A leucine at the tip of a target helix sat at the centre of the light chain's footprint, held by both its side chain and its backbone. The target was a large ribosomal subunit protein bL12 C-terminal domain-containing protein from Ascomycota, and the binder was an antibody Fv. All structures and binding effects here were inferred by computation, not observed.

Target: MSFAAPSSGPSSSSAAAPPPAEEEEAAPAPAAKTLFTLKLESFEATSKPKIIKEVKSMLGLSLVDSKKFAESAPKVLREGVPKEEAEKMVKTFEALGGKVSME

Starting Fv: VH: EVQLVQSGAEVKKPGASVKVSCKASGYTFTGYAHHWVRQAPGQGLEWIGGINQGIGIIKYRQKFQGRVTMTADTSTSTVYMELSSLRSEDTAVYYCARLYYYDDDDDDDDDSAVWGQGTLVTVSS VL: DVQVTQSPSSLSASVGDRVTITCRSSQSLDDDIGIFDLSWYLHKPGKAPQLLIYEASNRASGVPDRFSGSGSGTDFTLTISSLQPEDFATYYCMQDYSDPITFGQGTKVEIK

Predicted starting complex, target first:
Amino acid sequence: MSFAAPSSGPSSSSAAAPPPAEEEEAAPAPAAKTLFTLKLESFEATSKPKIIKEVKSMLGLSLVDSKKFAESAPKVLREGVPKEEAEKMVKTFEALGGKVSME
Amino acid sequence: EVQLVQSGAEVKKPGASVKVSCKASGYTFTGYAHHWVRQAPGQGLEWIGGINQGIGIIKYRQKFQGRVTMTADTSTSTVYMELSSLRSEDTAVYYCARLYYYDDDDDDDDDSAVWGQGTLVTVSS
Amino acid sequence: DVQVTQSPSSLSASVGDRVTITCRSSQSLDDDIGIFDLSWYLHKPGKAPQLLIYEASNRASGVPDRFSGSGSGTDFTLTISSLQPEDFATYYCMQDYSDPITFGQGTKVEIK
């Protein structure tokens, strides 16, 4: 027969239990962001053909659709990108005259 | 080195399914779309579809719509193509490819395509 | 769909010959940024296709100078200026101007 003594069940030991273990360890560092969203923000007008080619290769679009994509900037390129890959993609677009944000 | 390595040859009966894998190495897998192309005996090259897992874009040639499924596993840098309801006409060598890409890198302004070695799928009674 | 049609379907040639293969698209591949998304591939049985020419006229890395591409609009040409023993293969043009990607039917270059 389970007792309906709920006031004693939780043991309210909350005051006595918590402090020591957590304070022995440094608080965990705030979690570093591990996944990023990449957005094509803009590009130099003279770089438009190069940007379209990179978008085409990256997204697997036809030339027509890649042109539409680039002309629609600012536009999300990709979500959920690990930091190292995201940085490489930003660097690639910057070398071509494009501006890509990592969020 | 940059390469695509495909799973081995398969023999299937009509009505079955086949799933071919294609593992990428030597480049940032998620940075590029991947495509599947086949060649039936005595025939030319035929595009089946393409996938970019990172943005969820998947494109299939109309004749394969409803029978083909393309997926990717970024943790293993692998793309997959599954073709169902197989017929004898589906006997072919199946290739995965990363098609040409522009690279404005000073090292090598090489816009090379990368193709897997091909996977023979034979559909016979 | 954009169709691309090659001519000839096959040819016989000797080492040292100049070979010309044409590819005609069912609609213009012109755009306002100057890109003709037409490629040429070499394919041998048991091997992966090998890119020769991209954007109508650019040689891919490692492709010998004897291969050249030209053309615009609907008419494109692959030229091999002096055929070598390793060039006997089937050649394909491919367009990715508009979905879906399509290949020509192929041109088989055979030894005479």

Numbering is sequential along each chain. Binder residues are marked heavy or light; all others are the target's. The template is the best design so far.

## Mutant 1

Light Ile33, against Lys48, Pro49 and Ile52, went to Leu, and light Tyr97, against Leu63 and Val64, to Val. Predicted binding was weaker. Light Val97 kept the backbone bonds, but packing on Lys48, Ile52 and Val64 disappeared, a plausible cost.

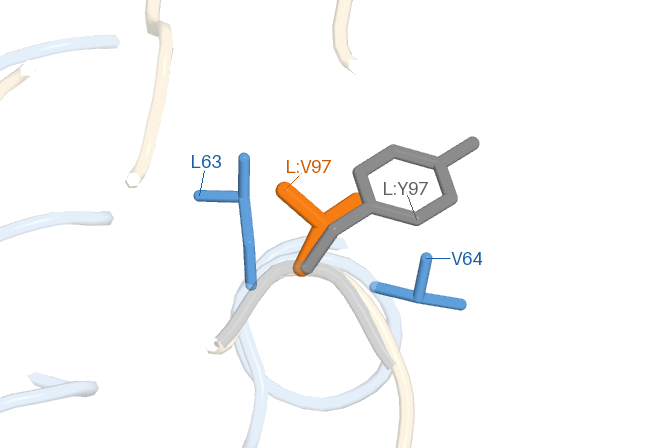
Light Tyr97 to Val beside Leu63 and Val64, with the old side chain gray, the new orange and the target blue. Dashes in these pictures mark polar contacts in a single prediction; a bond that most other predictions lack is treated as absent in the text.

## Mutant 2

Heavy Ile55 (on Leu59 and Arg78) went to Val, heavy Lys59 (bonded to Gly60's backbone) to Arg, and heavy Tyr102 (on Lys50, Lys53 and Leu96) to Lys. Stronger predicted binding made this the template. The first two kept their contacts, heavy Lys102 largely withdrew, and heavy Tyr100 met Ser57. These contacts did not clearly explain the gain.

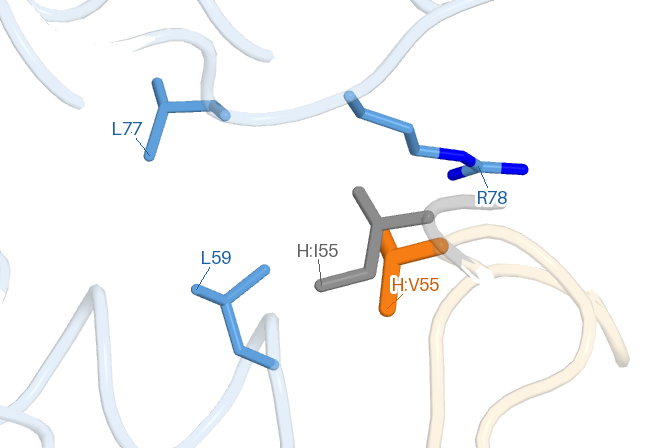
Heavy Ile55 to Val beside Leu59 and Arg78.

## Mutant 3

Heavy Gly31 (grazing Arg78) went to His, light Tyr97 (on Leu63 and Val64) to Leu, and light Asp99 (near Asp65) to Thr. Predicted binding barely changed. Heavy His31 bonded to Glu79's backbone and a repulsion vanished, but the pose shifted and other hydrogen bonds broke, perhaps cancelling the benefit.

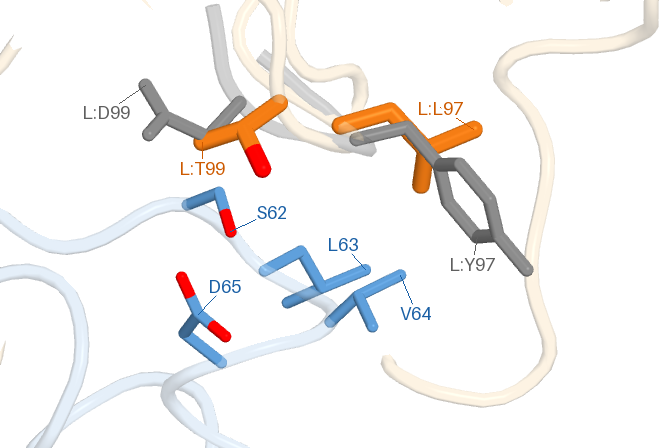
Light Tyr97 to Leu and light Asp99 to Thr beside Ser62 through Asp65.

## Mutant 4

Heavy Tyr100 (on Lys53, Lys56 and Ser57) went to Asn, light Asp37 (salt-bridged to Lys56) to Ser, and light Asp99 (near Asp65) to Thr. Binding was predicted to be stronger, and all three were kept. The new side chains made little contact, but heavy Ala33 paired with Leu59's backbone. That pairing and less repulsion from Asp65 may have outweighed the losses.

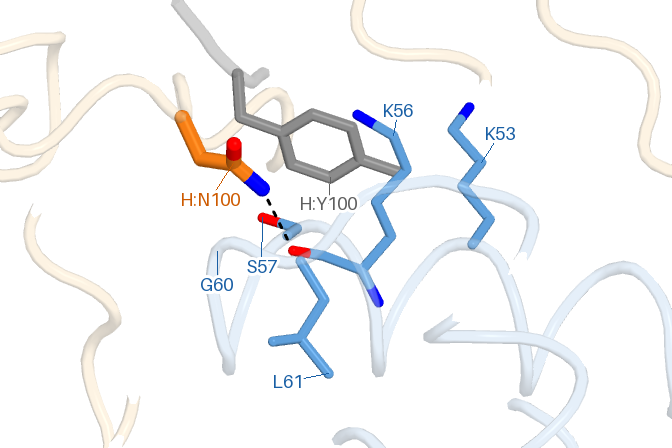
Heavy Tyr100 to Asn beside Lys56, Ser57 and Gly60.

## Mutant 5

Heavy Gly31, grazing Arg78, went to His, and light Asp31, on Leu63, to Ile. Computed binding stayed level. The histidine engaged Arg78 and Glu79's backbone and the isoleucine added Lys67, but neighbouring heavy residues released Arg78 and Glu85, apparently an even trade.

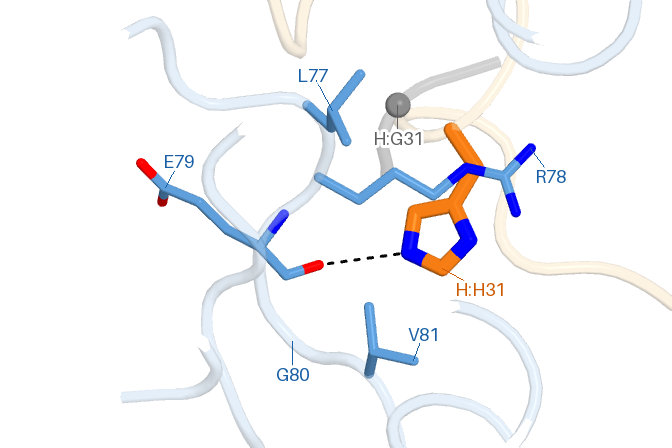
Heavy Gly31 to His beside Arg78 and Glu79.

## Mutant 6

Heavy Gly31, grazing Arg78, and light Asp32, salt-bridged to Lys67, both went to Ile. The pair weakened predicted binding. Heavy Ile31 packed on Arg78 as its neighbours let go, and light Ile32 found no partner, so the lost polar bonds probably went uncompensated.

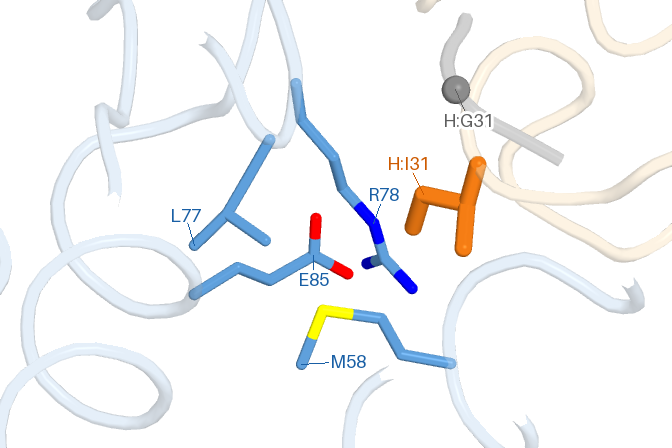
Heavy Gly31 to Ile beside Arg78.

## Mutant 7

Heavy Val55 (on Leu59 and Phe69) went to Ala, heavy Asp106 (without a lasting contact) to Pro, and light Ser37 (grazing Lys56 and Leu63) to Gly. Predicted binding was much weaker. Alanine no longer reached Leu59, and heavy Asn52 lost its bond there. Proline and glycine held no contacts but may have disturbed their loops.

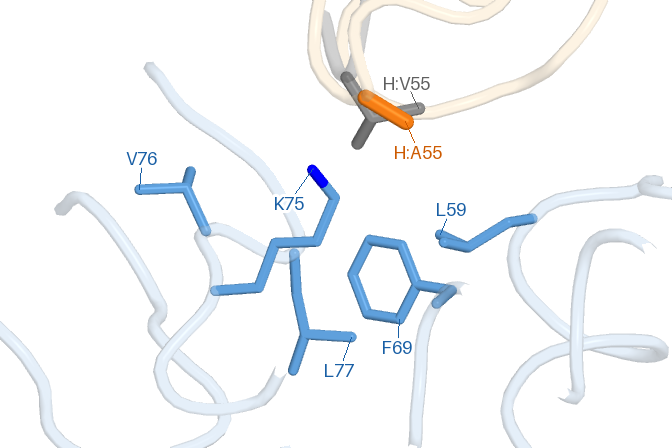
Heavy Val55 to Ala beside Leu59 and Phe69.

## Mutant 8

Heavy Gly31, grazing Arg78, and heavy Asn52, bonded to Leu59's backbone, both went to His. Predicted binding strengthened, giving a new template. Heavy His31 lay on Arg78 and Val81 and bonded to Glu79's backbone, while heavy His52 covered Leu59 and Leu61. Earlier mutants carrying heavy His31 had been neutral, suggesting that the leucine packing, or the combination, mattered.

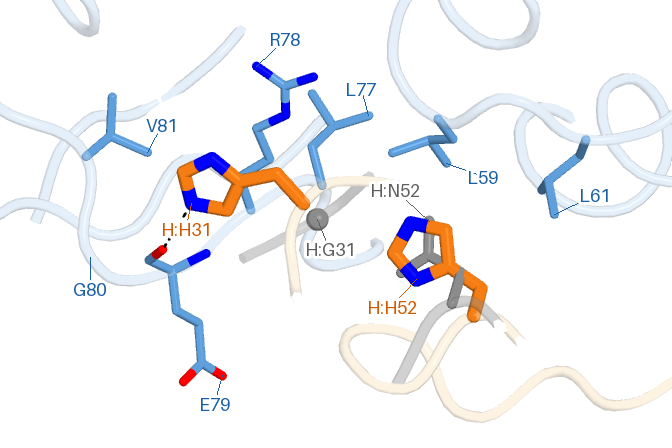
Heavy Gly31 and heavy Asn52 to His beside Leu59, Leu61 and Arg78.

## Mutant 9

Heavy His31 (on Arg78, Glu79 and Val81) went to Trp, and light Asp32 (now just brushing Pro49) to Glu. Predicted binding was comparable. Tryptophan kept those contacts and added Pro82 and Glu85, while glutamate stayed peripheral. Extra coverage seemed to offer little.

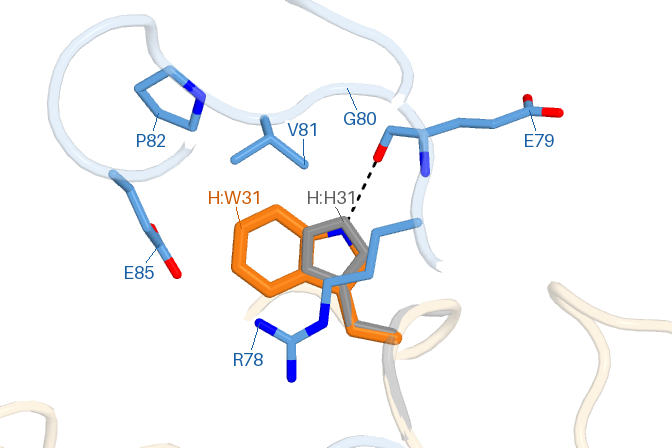
Heavy His31 to Trp beside Arg78, Val81 and Pro82.

## Mutant 10

Heavy His31 (bonded to Glu79) went to Leu, light Ile33 (on Pro49, Ile52 and Leu63) to Met, and light Asp96 (bonded to Lys56 and Leu63) to Tyr. Computed binding weakened sharply. Leucine retained only Arg78, methionine lay on Pro49 and Lys53, and tyrosine hardly engaged. Losing the Lys56 salt bridge and bonds to the target backbone probably contributed.

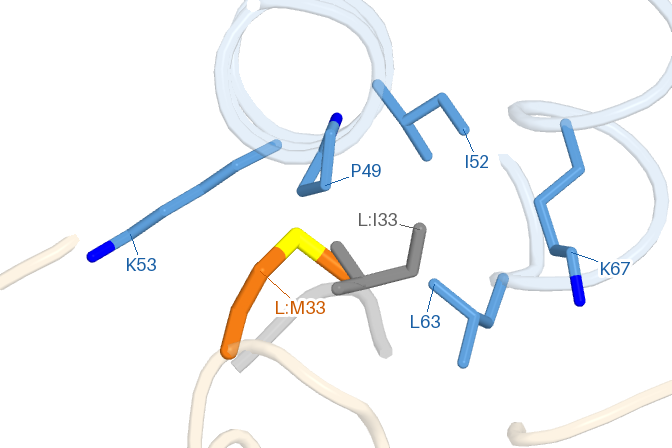
Light Ile33 to Met beside Pro49, Ile52 and Lys53.

## Mutant 11

Heavy His52 (on Leu59 and Leu61) went to Arg, light Glu55 (grazing Lys53) to Asp, and light Thr99 (grazing Ser62 and Asp65) to Tyr. Far weaker predicted binding followed. Tyrosine gained contacts, but arginine traded Leu59 packing for a backbone bond, and heavy His35 released Gly60. A charge may have suited the leucine patch poorly.

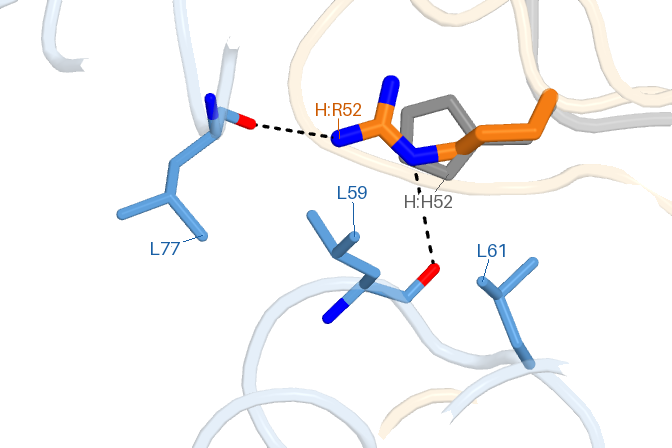
Heavy His52 to Arg beside Leu59 and Leu61.

## Mutant 12

Heavy His31 (on Arg78, Glu79 and Val81) went to Tyr, and light Ile33 (on Pro49, Ile52 and Leu63) to Asp. Predicted binding held steady. Tyrosine packed similarly and bonded to Gly80's backbone, apparently an adequate replacement. Aspartate kept only Pro49, with no evident penalty.

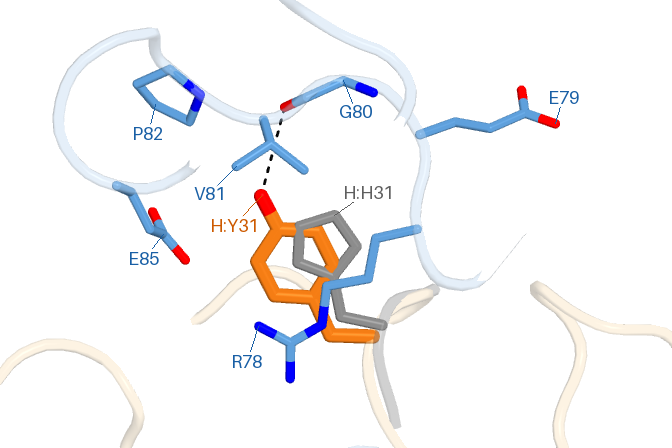
Heavy His31 to Tyr beside Arg78, Gly80 and Val81.

## Mutant 13

Heavy Tyr32 (grazing Met58, Leu59 and Arg78) went to Leu, heavy His52 (on Leu59 and Leu61) to Trp, and light Asp96 (salt-bridged to Lys56) to Tyr. Modelled binding was weaker. Both new aromatics bonded to Gly60's backbone, which seemingly did not repay losing the salt bridge and the heavy chain's original bonds to Leu59, Gly60 and Glu79.

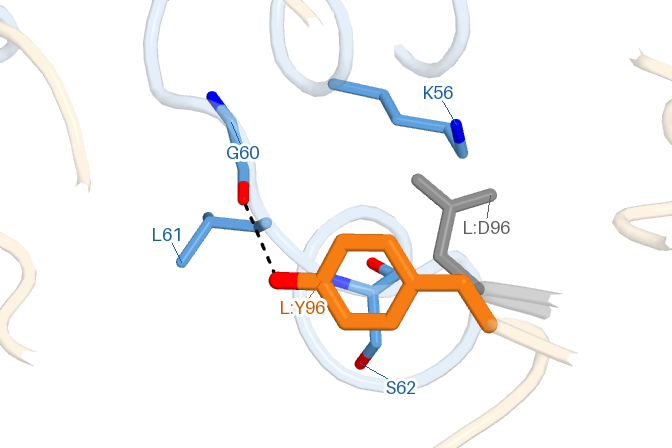
Light Asp96 to Tyr beside Lys56, Gly60 and Ser62.

## Mutant 14

Heavy Arg59 (salt-bridged to Asp65, near Lys68) went to Ile, and light Tyr97 (on Leu63 and Val64) to His. Little changed in predicted binding. Histidine lost the packing but preserved the backbone bonds. Isoleucine removed an attraction and a repulsion, which may have balanced.

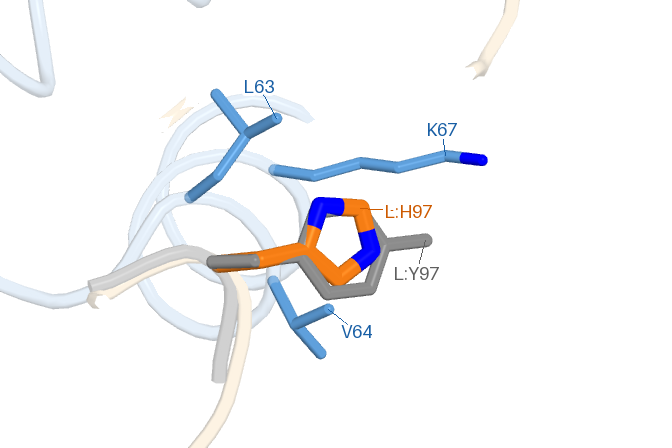
Light Tyr97 to His beside Leu63 and Val64.

## Mutant 15

Heavy His31 (on Arg78, Glu79 and Val81) went to Asp, heavy Arg59 (paired with Asp65) to Lys, and light Ser37 (grazing Lys56) to Asp. Binding was predicted to be far weaker. The new residues formed salt bridges with Arg78, Asp65 and Lys56, yet bonds to the backbones of Leu59, Gly60 and Glu79 broke. Close fit apparently counted for more than charge pairing.

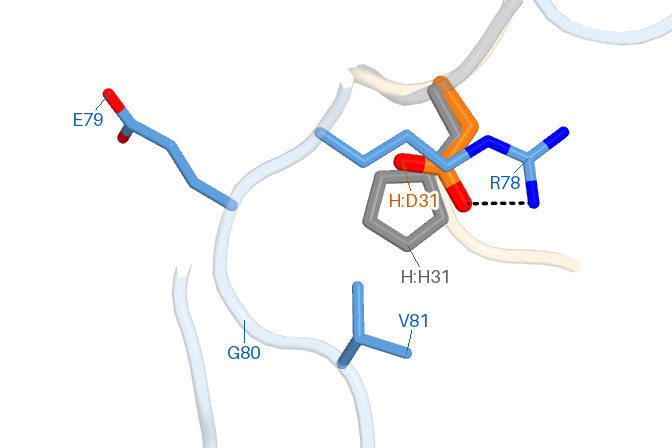
Heavy His31 to Asp beside Arg78 and Glu79.

## Mutant 16

Heavy Tyr32 went to Val, light Ser37 to Gly, and light Glu55 to Arg; they had only brushed the target, around Leu59, Lys56 and Lys53 respectively. Predicted binding was essentially unchanged. Arginine packed on Lys53 despite their like charges, and heavy Lys102 paired with Glu54. These marginal positions seemed tolerant.

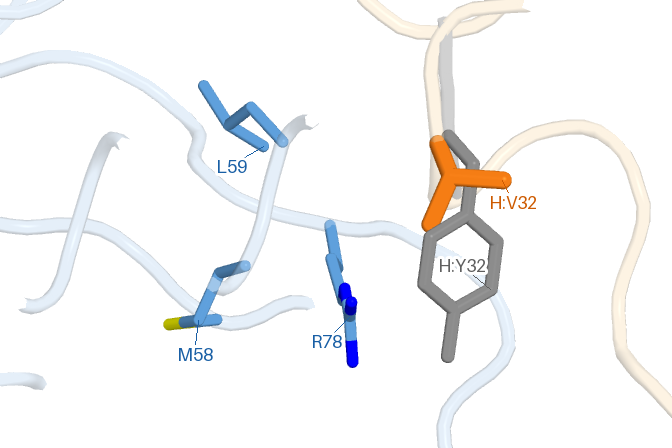
Heavy Tyr32 to Val beside Met58, Leu59 and Arg78.

## Mutant 17

Light Asp31 (grazing Leu63) went to Trp, light Ile33 (on Pro49, Ile52 and Leu63) to Phe, and light Glu55 (grazing Lys53) to Tyr. Computed binding remained similar. Tyrosine packed on Lys53, and tryptophan occupied the patch that phenylalanine left, probably just exchanging one hydrophobic cover for another.

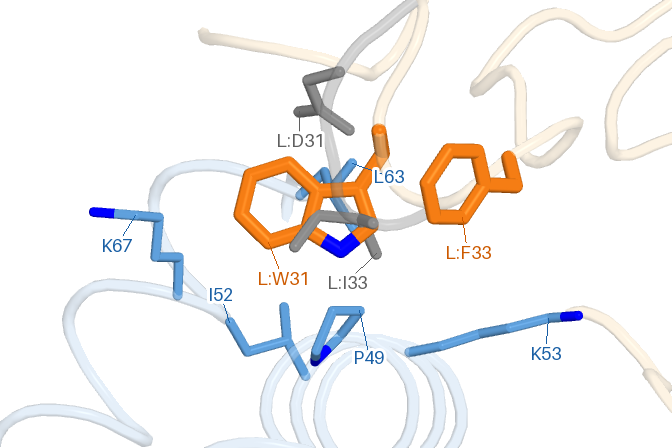
Light Asp31 to Trp and light Ile33 to Phe beside Pro49, Ile52 and Leu63.

## Mutant 18

Heavy Arg59 (between Asp65 and Lys68) went to Glu, and light Ile35 (on Lys53 and Leu63) to Leu. Predicted binding hardly moved. Leucine lay on Lys53 and Lys56, and glutamate sat near Asp65. With both charges on that patch, neither sign seemed preferred.

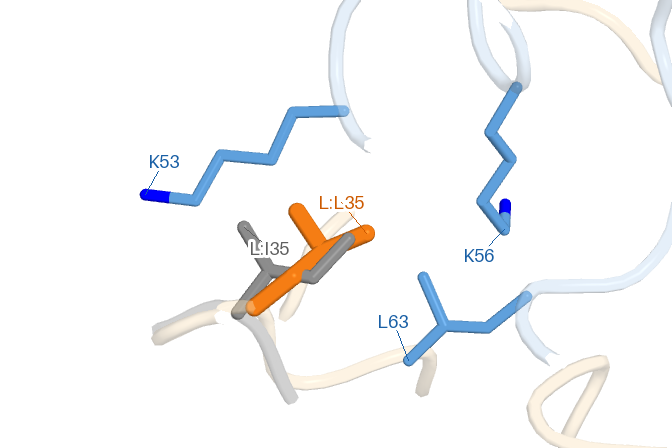
Light Ile35 to Leu beside Lys53, Lys56 and Leu63.

## The final design

Mutant 8 was the best overall, with far stronger predicted binding than the start. It carried heavy His31, His52, Val55, Arg59, Asn100 and Lys102, and light Ser37 and Thr99.

Final Fv: VH: EVQLVQSGAEVKKPGASVKVSCKASGYTFTHYAHHWVRQAPGQGLEWIGGIHQGVGIIRYRQKFQGRVTMTADTSTSTVYMELSSLRSEDTAVYYCARLNYKDDDDDDDDDSAVWGQGTLVTVSS VL: DVQVTQSPSSLSASVGDRVTITCRSSQSLDDDIGIFSLSWYLHKPGKAPQLLIYEASNRASGVPDRFSGSGSGTDFTLTISSLQPEDFATYYCMQDYSTPITFGQGTKVEIK

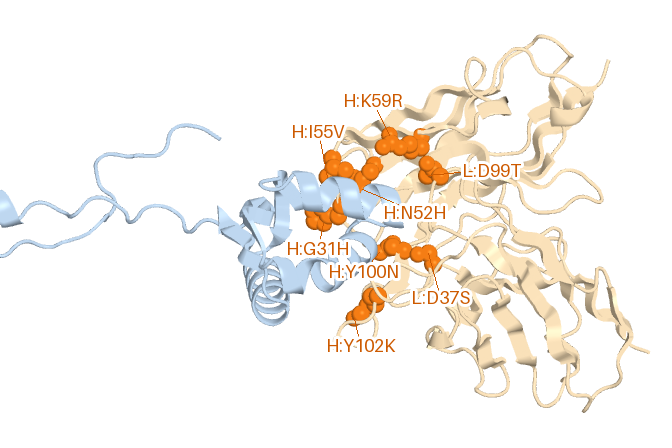
The final complex, with the target pale blue, the binder pale orange and substituted side chains as orange spheres.

The predictions favored a binder that hydrogen-bonded to the target's exposed backbone: heavy Ala33 to Leu59, heavy His35 to Gly60, and light Asp96 and light Tyr97 to the Leu63–Val64 stretch. Around those bonds they favored a compact ring at heavy 52 over Leu59 and Leu61, a branched hydrophobe at heavy 55 against Phe69, and an acid at light 96 for Lys56. Heavy 31 suited a hydrogen-bonding ring (His, Trp or Tyr) against Arg78 and Val81, and light 99 a small neutral residue beside Asp65. Heavy Asp103 and heavy Asp106 added salt bridges to Lys53 and Lys88, while heavy 59, light 33 and light 97 accepted some variety.

The predictions disfavored combinations that put Tyr at light 96, Arg or Trp at heavy 52, or Ala at heavy 55, or that gained salt bridges at the expense of backbone bonds. No substitution was tested alone, so each positional preference remained an inference.